User: How can a small protein grip a site on a bacterial sialidase where polar strand edges lie beside nonpolar side chains?

The target sequence is: MVCGQQESVGENAPAVNAFDENPGTYWHTKWFQGSDPLPHEIQINLGAVYNVSGFRYLPRTDDEDNGRIKHWEFYVSMDGTNWESAVATGIFVNDALEKEVFFPQKAGQYVRLRALSEVNNNPWTSMAEITVLQSQ

The starting minibinder is: QNRPVIFKLIIEPKADNTYILIGKDFEGEVTFDENGLARSIIYLDKKGKEQTAELEKPITSLNEAIEALERLAAQ

The predicted pose of the binder on its target:
Amino acid sequence: MVCGQQESVGENAPAVNAFDENPGTYWHTKWFQGSDPLPHEIQINLGAVYNVSGFRYLPRTDDEDNGRIKHWEFYVSMDGTNWESAVATGIFVNDALEKEVFFPQKAGQYVRLRALSEVNNNPWTSMAEITVLQSQ
Amino acid sequence: QNRPVIFKLIIEPKADNTYILIGKDFEGEVTFDENGLARSIIYLDKKGKEQTAELEKPITSLNEAIEALERLAAQ
Repeated sequence: MVCGQQESVGENAPAVNAFDENPGTYWHTKWFQGSDPLPHEIQINLGAVYNVSGFRYLPRTDDEDNGRIKHWEFYVSMDGTNWESAVATGIFVNDALEKEVFFPQKAGQYVRLRALSEVNNNPWTSMAEITVLQSQ
Repeated sequence: QNRPVIFKLIIEPKADNTYILIGKDFEGEVTFDENGLARSIIYLDKKGKEQTAELEKPITSLNEAIEALERLAAQ
């Protein structure tokens, strides 16, 4: 059984669209006939331990702002279960430009981006791409 | 320098120590019991059908679950 926090009925917006290297596709959390409340998040296994030093968030590229992240937190973890404190937090400006965040590096194999709010206060999150940055 | 990390897998935690593992070409689910052990993995085979694999050795971490899932999906 596979049951993701993603829209697959009203549109085809699965979570894999956030890392398919195609800015023309996007992940959108479930919205058709009901939505779960914020926060929403994406957790990523990096495949190895890296000195994680930043991330990029690309909003959807179809001139819609539904699901654009406003308040957010970012975390780095060695095991994907113990997240400690966020390595960065902030508020994104509501526009279509890619957002880039840097923070002092932290070793980890897992990262988490939590979307705490949406630019229009809807219970949604969307992203066209997420990129994780390492130092060195 | 800040360089992109190439990754292929995201994780959705669920209740009861259950994790959905979602890659571009594979999907699976693992549940860890009260002692932190998982003895089976549910995954989608190449035809998109759910399968249950019983693990020869119990696994104790997400890393182990991901390695097992990647092996199962490659069959």

Model: It has to satisfy backbone hydrogen-bonding groups while covering the greasy surface next to them. The starting binder pairs its backbone with target Gln43, Asn45, Val132 and Gln134, and rests its helix on target Tyr110. All structures and binding effects here are computed, and none has been tested experimentally. Each mutant is compared with the parent, the best binder so far.

User: What happens with p.Asn2Tyr and p.Lys24Trp in the binder?

Model: Predicted affinity falls sharply. In the parent, Asn2 on the first strand hydrogen-bonds to target Ser53, and loop residue Lys24 to the backbone of target Phe19. The mutant has no reliable binding mode, so neither ring can be singled out.

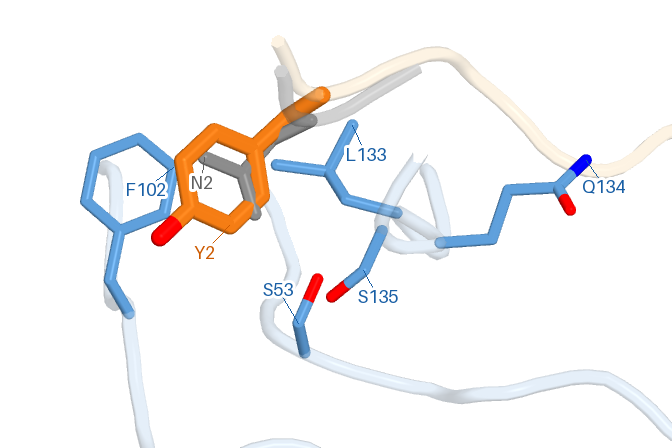
Binder p.Asn2Tyr near target Ser53, Phe102 and Leu133, with the old side chain gray, the new one orange and target residues blue. Dashes in these pictures mark polar contacts in a single prediction; the discussion ignores those that don't recur across predictions.

User: And p.Gln1Asn with p.Glu12Phe?

Model: This mutant is predicted to bind more tightly and becomes the parent. Position 1 only grazes the target either way. On the second strand, Glu12 hydrogen-bonded to the backbone of target Gln5, whereas Phe12 lies against target Gln5, Ala15, Trp27 and Ile42. Covering that largely nonpolar patch probably helps, although the substitutions are not separated.

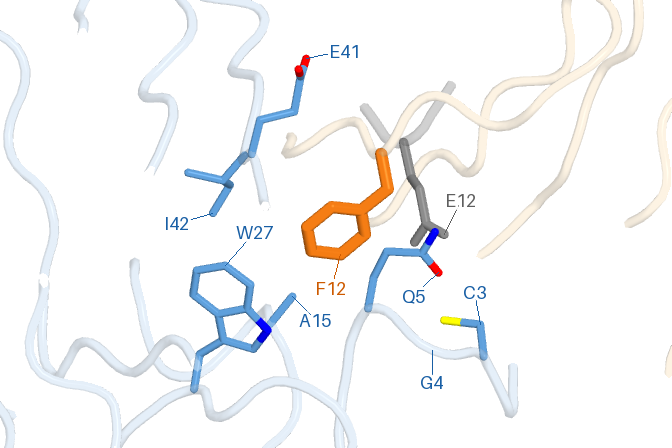
Binder p.Glu12Phe with target Gln5, Ala15, Trp27 and Ile42.

User: What about p.Leu9Ala and p.Asn63Asp?

Model: Predicted affinity is about the same, so the parent stays. Ala9 gives up leucine's packing on target Asn45 but keeps the backbone pairing, which may matter more. On the helix, Asp63 retains hydrogen bonds to target Asn45 and Tyr110 and adds target Gln109.

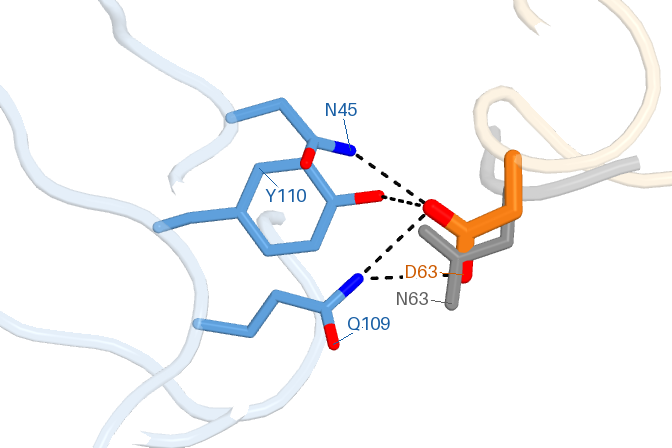
Binder p.Asn63Asp with target Asn45, Gln109 and Tyr110.

User: How do p.Arg3Leu and p.Ile11Ser fare?

Model: They bring a large predicted loss. Leu3 still pairs with the backbone of target Gln134, though it no longer packs there. Ser11 also keeps its strand pairing but lacks isoleucine's contact with target Gln43 and Tyr110. Binder Leu62 leaves that tyrosine too, suggesting that a shared nonpolar cluster loosens.

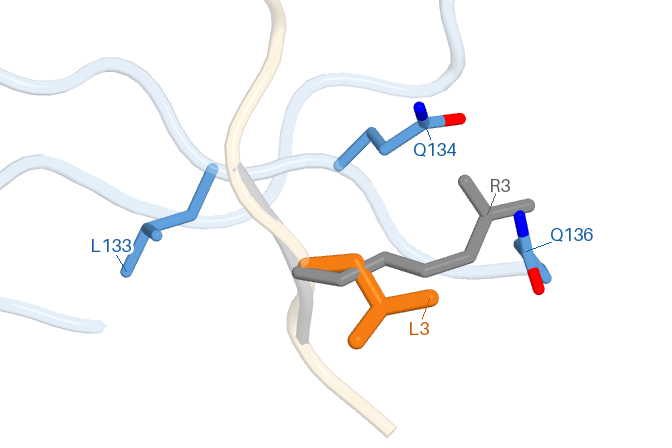
Binder p.Arg3Leu with target Leu133, Gln134 and Gln136.

User: Does p.Asn1Asp with p.Leu9Tyr alter anything?

Model: Predicted binding is essentially unchanged, and neither is kept. Asp1 remains peripheral. Tyr9 still packs against and hydrogen-bonds to target Asn45, while the binder's helix loses contacts with target Asn45 and Tyr110. Position 9 seems to accept quite different sizes.

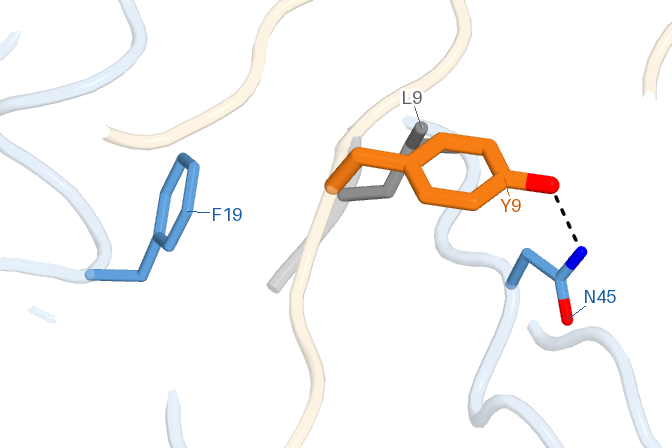
Binder p.Leu9Tyr with target Phe19 and Asn45.

User: What of p.Ile6Val and p.Ile10Tyr?

Model: The mutant is predicted to bind much more weakly. Loop position 6 hardly reaches target Leu46 in either form. Strand residue Ile10 sits against target Ala15, Phe19 and Ile42; tyrosine extends further, to target Ile44 and Ile130, and hydrogen-bonds to the backbone of target Ala18 and Phe19. The added contacts do not explain the loss, though crowding or burial of the hydroxyl might.

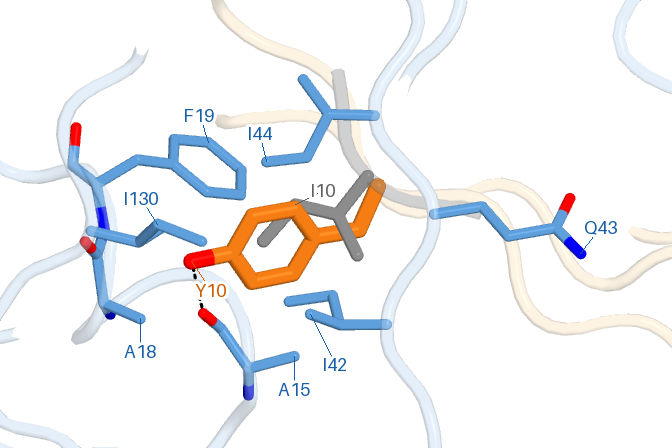
Binder p.Ile10Tyr with target Ala15, Ala18, Phe19, Ile42, Ile44 and Ile130.

User: And p.Ile11Val with p.Leu62Met?

Model: Predicted affinity is lower. The shorter Val11 keeps its backbone pairing but stops packing on target Gln43 and Tyr110. On the helix, Met62 lacks leucine's steady contact with target Gly80 and Tyr110, and binder Asn63 loses its hydrogen bonds. Being nonpolar is apparently not enough here; reach and shape seem to count.

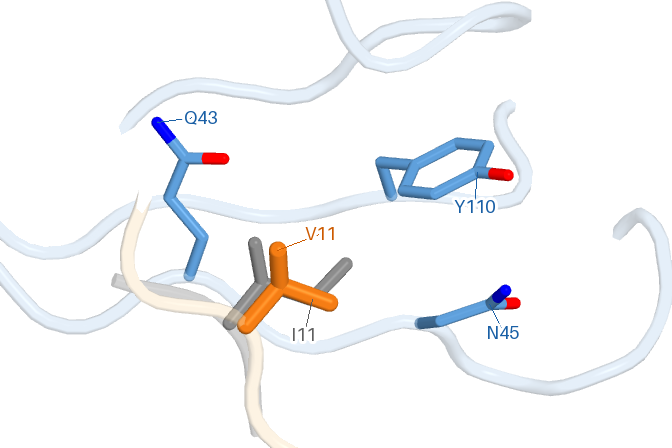
Binder p.Ile11Val with target Gln43, Asn45 and Tyr110.

User: What do p.Asn1Tyr and p.Lys24Phe do?

Model: They leave predicted affinity about level, and the parent stands. Tyr1 gains backbone pairing with target Gln136. Phe24 trades lysine's hydrogen bond for packing across target Val16, Phe19 and Asp20, perhaps an even exchange.

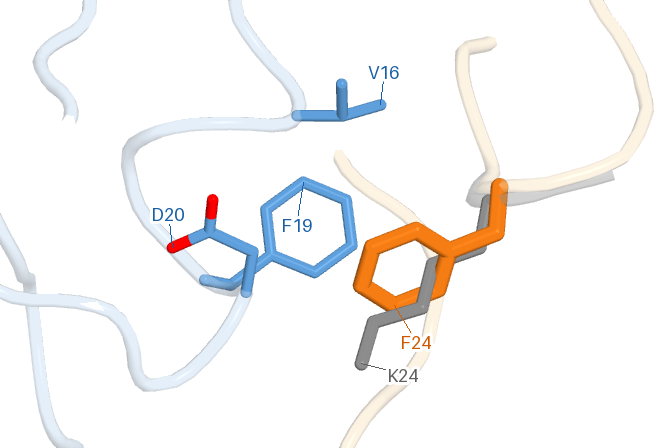
Binder p.Lys24Phe with target Val16, Phe19 and Asp20.

User: How about p.Phe7Ile and p.Lys8Arg?

Model: Predicted affinity rises, and this mutant becomes the parent. Loop residue Ile7 keeps phenylalanine's contacts with target Phe19 and Ile44, but touches target Ile130 instead of Leu46. Lys8 only skimmed target Phe19, whereas Arg8 pairs with the backbone of target Asn45 and packs there and on target Gly47. Together they may seat the start of the second strand better.

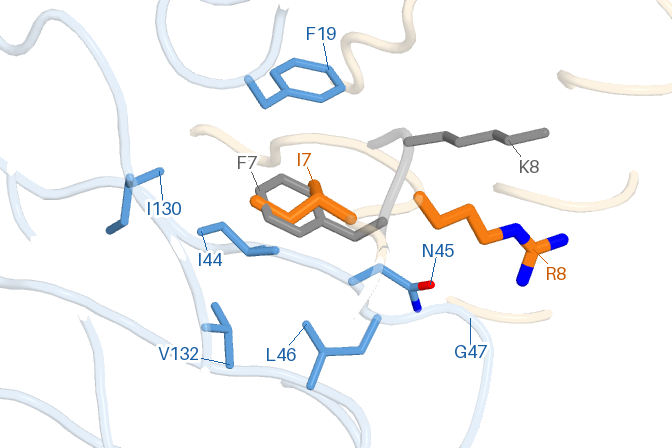
Binder p.Phe7Ile and p.Lys8Arg with target Phe19, Ile44, Asn45, Leu46, Gly47 and Ile130.

User: What follows from p.Ile20Ala and p.Leu62Tyr?

Model: A steep predicted loss follows. On the third strand, Ala20 no longer reaches target Cys3. Tyr62 holds target Tyr110 but not Gly80, and binder Arg8 loses its contacts with target Asn45 and Gly47. The bulkier ring may shift how the binder sits.

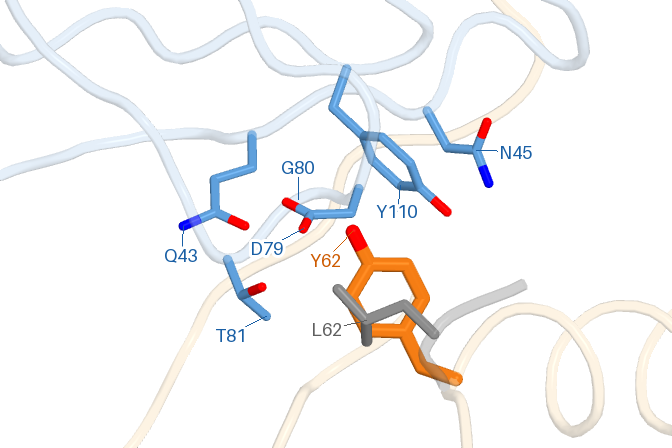
Binder p.Leu62Tyr with target Gly80 and Tyr110.

User: And p.Arg3Tyr with p.Asn63Tyr?

Model: Predicted affinity is far lower. Tyr3 preserves pairing with target Gln134 and adds packing on target Gln136. Tyr63, however, has no stable target contact, where asparagine hydrogen-bonded to target Tyr110, and binder Arg8 again disengages. A ring probably cannot reproduce the small amide's geometry.

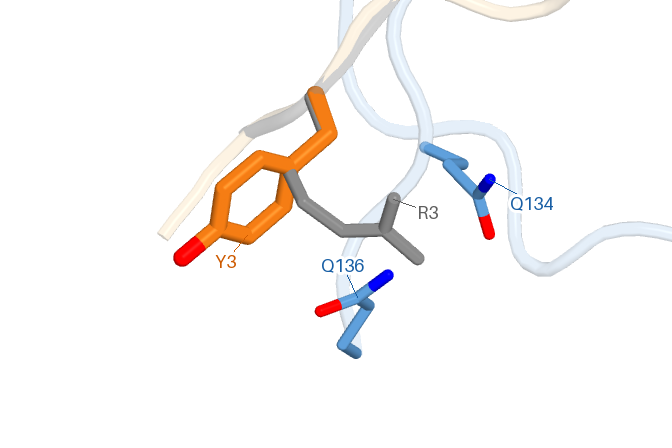
Binder p.Arg3Tyr with target Gln134 and Gln136.

User: What about p.Ile11Met and p.Phe12Thr?

Model: This mutant is predicted to bind far more weakly. No dependable complex emerges, so its contacts are unknown. It replaces both the branched side chain on target Tyr110 and the ring on target Trp27, plausibly weakening neighboring anchors at once.

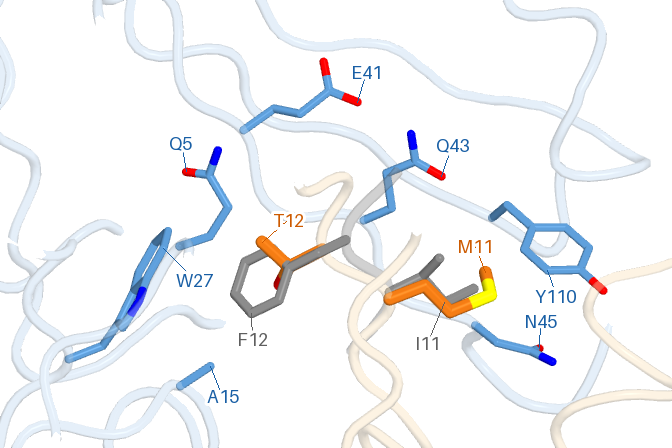
Binder p.Ile11Met and p.Phe12Thr with target Ala15, Trp27, Gln43 and Tyr110.

User: How does p.Leu9Phe with p.Glu27Tyr compare?

Model: Predicted affinity drops a long way. Phe9 keeps leucine's pairing and packing with target Asn45. Tyr27, on the fourth strand, still hydrogen-bonds to the backbone of target Met1 and now packs on it too. These contacts leave the loss unexplained.

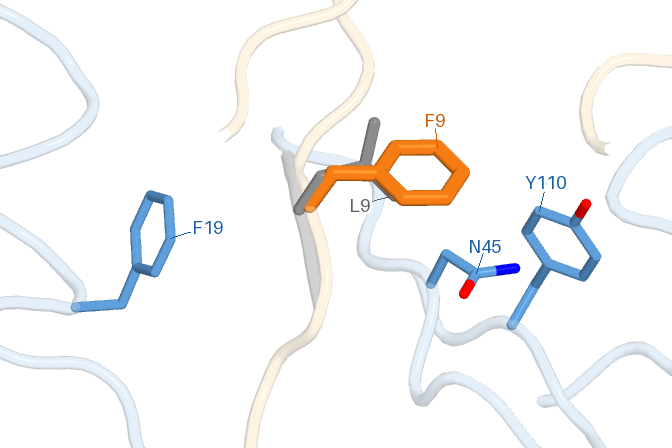
Binder p.Leu9Phe with target Phe19, Asn45 and Tyr110.

User: And p.Arg8Glu with p.Glu29Asp?

Model: The result is a predicted loss. Glu8 abandons target Asn45 and Gly47 and merely brushes target Phe19, as lysine did. Since lysine is also positive, arginine's fit seems to involve more than charge. On the fourth strand, the shorter Asp29 lets go of target Met1.

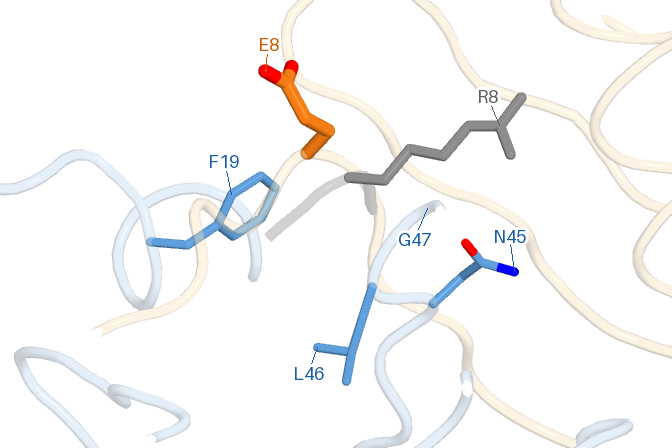
Binder p.Arg8Glu with target Phe19, Asn45 and Gly47.

User: What if p.Leu62Tyr comes with p.Glu29Val?

Model: The mutant is predicted to bind more weakly, despite a new salt bridge from binder Lys14 to target Asp36. Val29 still touches target Met1. Tyr62 again misses target Gly80, and binder Arg8 again detaches. Both mutants carrying this tyrosine lose ground, which casts suspicion on it.

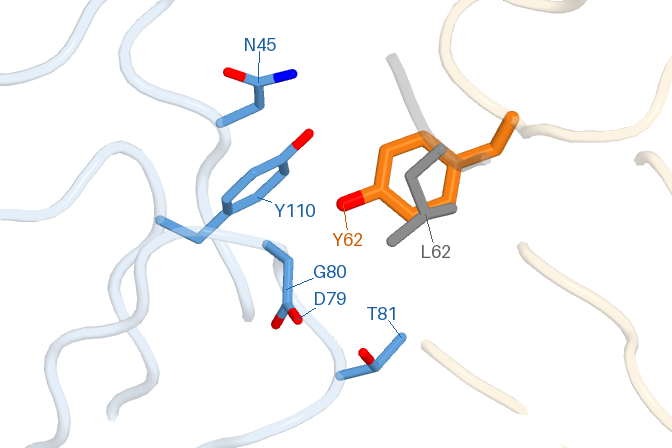
Binder p.Leu62Tyr with target Gly80 and Tyr110.

User: And if p.Arg3Tyr comes with p.Asn63Ser?

Model: Predicted affinity falls, though less than with tyrosine at 63. Tyr3 stays paired with target Gln134, while Ser63 scarcely reaches target Tyr110 and binder Arg8 loses its hold. Those mutants differ only at 63, so serine appears less disruptive there than tyrosine, yet probably too short to replace asparagine.

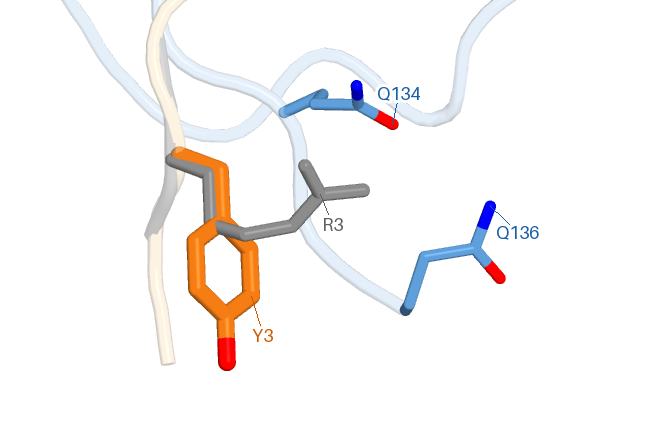
Binder p.Arg3Tyr with target Gln134 and Gln136.

User: What do p.Val5Ile and p.Pro13Asn bring?

Model: Weaker binding is predicted. Loop residue Ile5 keeps valine's contacts, including target Leu46, Tyr50 and Val132. Asn13 loses proline's packing on target Glu41 and Gln43, and binder Arg8 comes away. Proline's rigid ring may help shape this end of the strand.

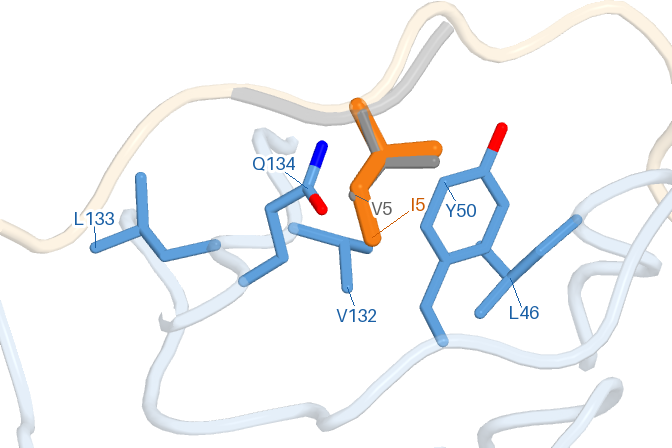
Binder p.Val5Ile with target Leu46, Tyr50, Val132 and Gln134.

User: How about p.Ile6Arg and p.Leu44Ala?

Model: Predicted affinity barely moves, so neither is adopted. Arg6, like isoleucine, only grazes target Leu46. On the fifth strand, Ala44 gives up most of leucine's contact with target Met1, suggesting that this contact contributes little.

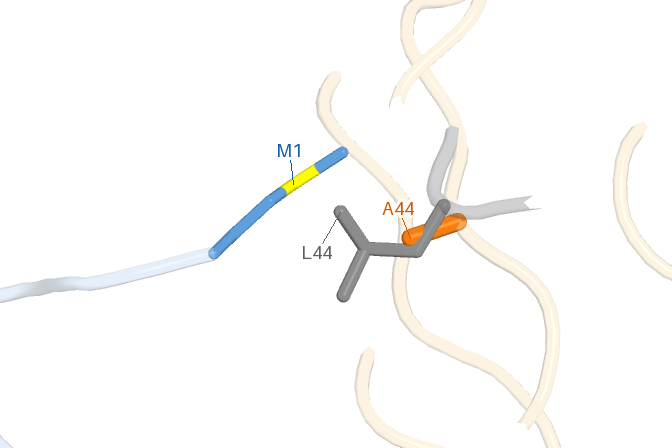
Binder p.Leu44Ala with target Met1.

User: And p.Pro4Tyr with p.Phe12Val?

Model: The predicted loss is large. On the first strand, Tyr4 keeps target Thr131 and gains a hydrogen bond to target Arg56, but leaves target Leu133. Val12 touches only target Cys3, vacating the patch around target Trp27, and binder Arg8 slips off target Asn45. This fits a need for a large nonpolar group at 12, though Tyr4 may share responsibility.

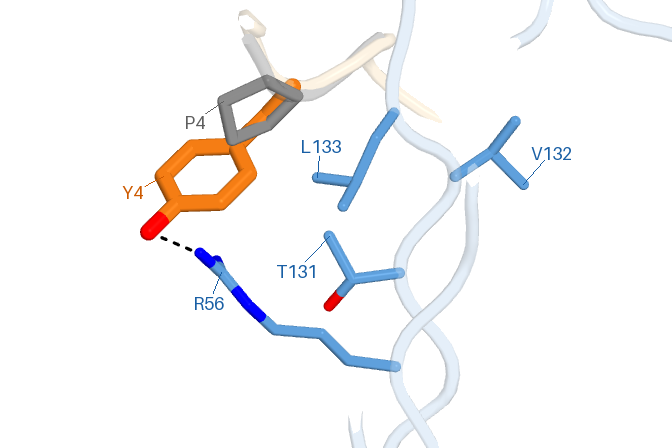
Binder p.Pro4Tyr with target Arg56, Thr131 and Leu133.

User: Which design is best overall?

Model: It carries p.Gln1Asn, p.Phe7Ile, p.Lys8Arg and p.Glu12Phe, and is predicted to bind more tightly than the starting binder, with a confidently modeled interface.

Its sequence is: NNRPVIIRLIIFPKADNTYILIGKDFEGEVTFDENGLARSIIYLDKKGKEQTAELEKPITSLNEAIEALERLAAQ

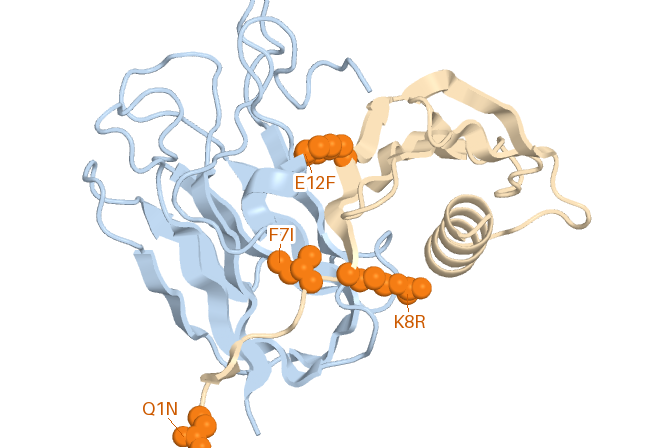
The whole final complex, with the target pale blue, the binder pale orange and side chains that differ from the start as orange spheres.

User: So what does this target want from a binder?

Model: The predictions favor backbone pairing from binder positions 3 and 5 to target Gln134 and Val132, and from 8, 9 and 11 to target Asn45 and Gln43. Alongside it, they favor branched nonpolar side chains at 7 and 10 against target Phe19, an aromatic ring at 12 against target Trp27, arginine at 8, and proline at 4 and 13. Target Tyr110 appears best served by Ile11, Leu62 and a compact hydrogen-bonding residue, asparagine or perhaps aspartate, at 63.

Binder positions 1, 6 and 44 look permissive. The predictions argue against shrinking 11 or 12, placing tyrosine at 10, 62 or 63, or assuming that extra contacts mean a better fit. Because the substitutions come in pairs, these preferences for individual positions remain inferences.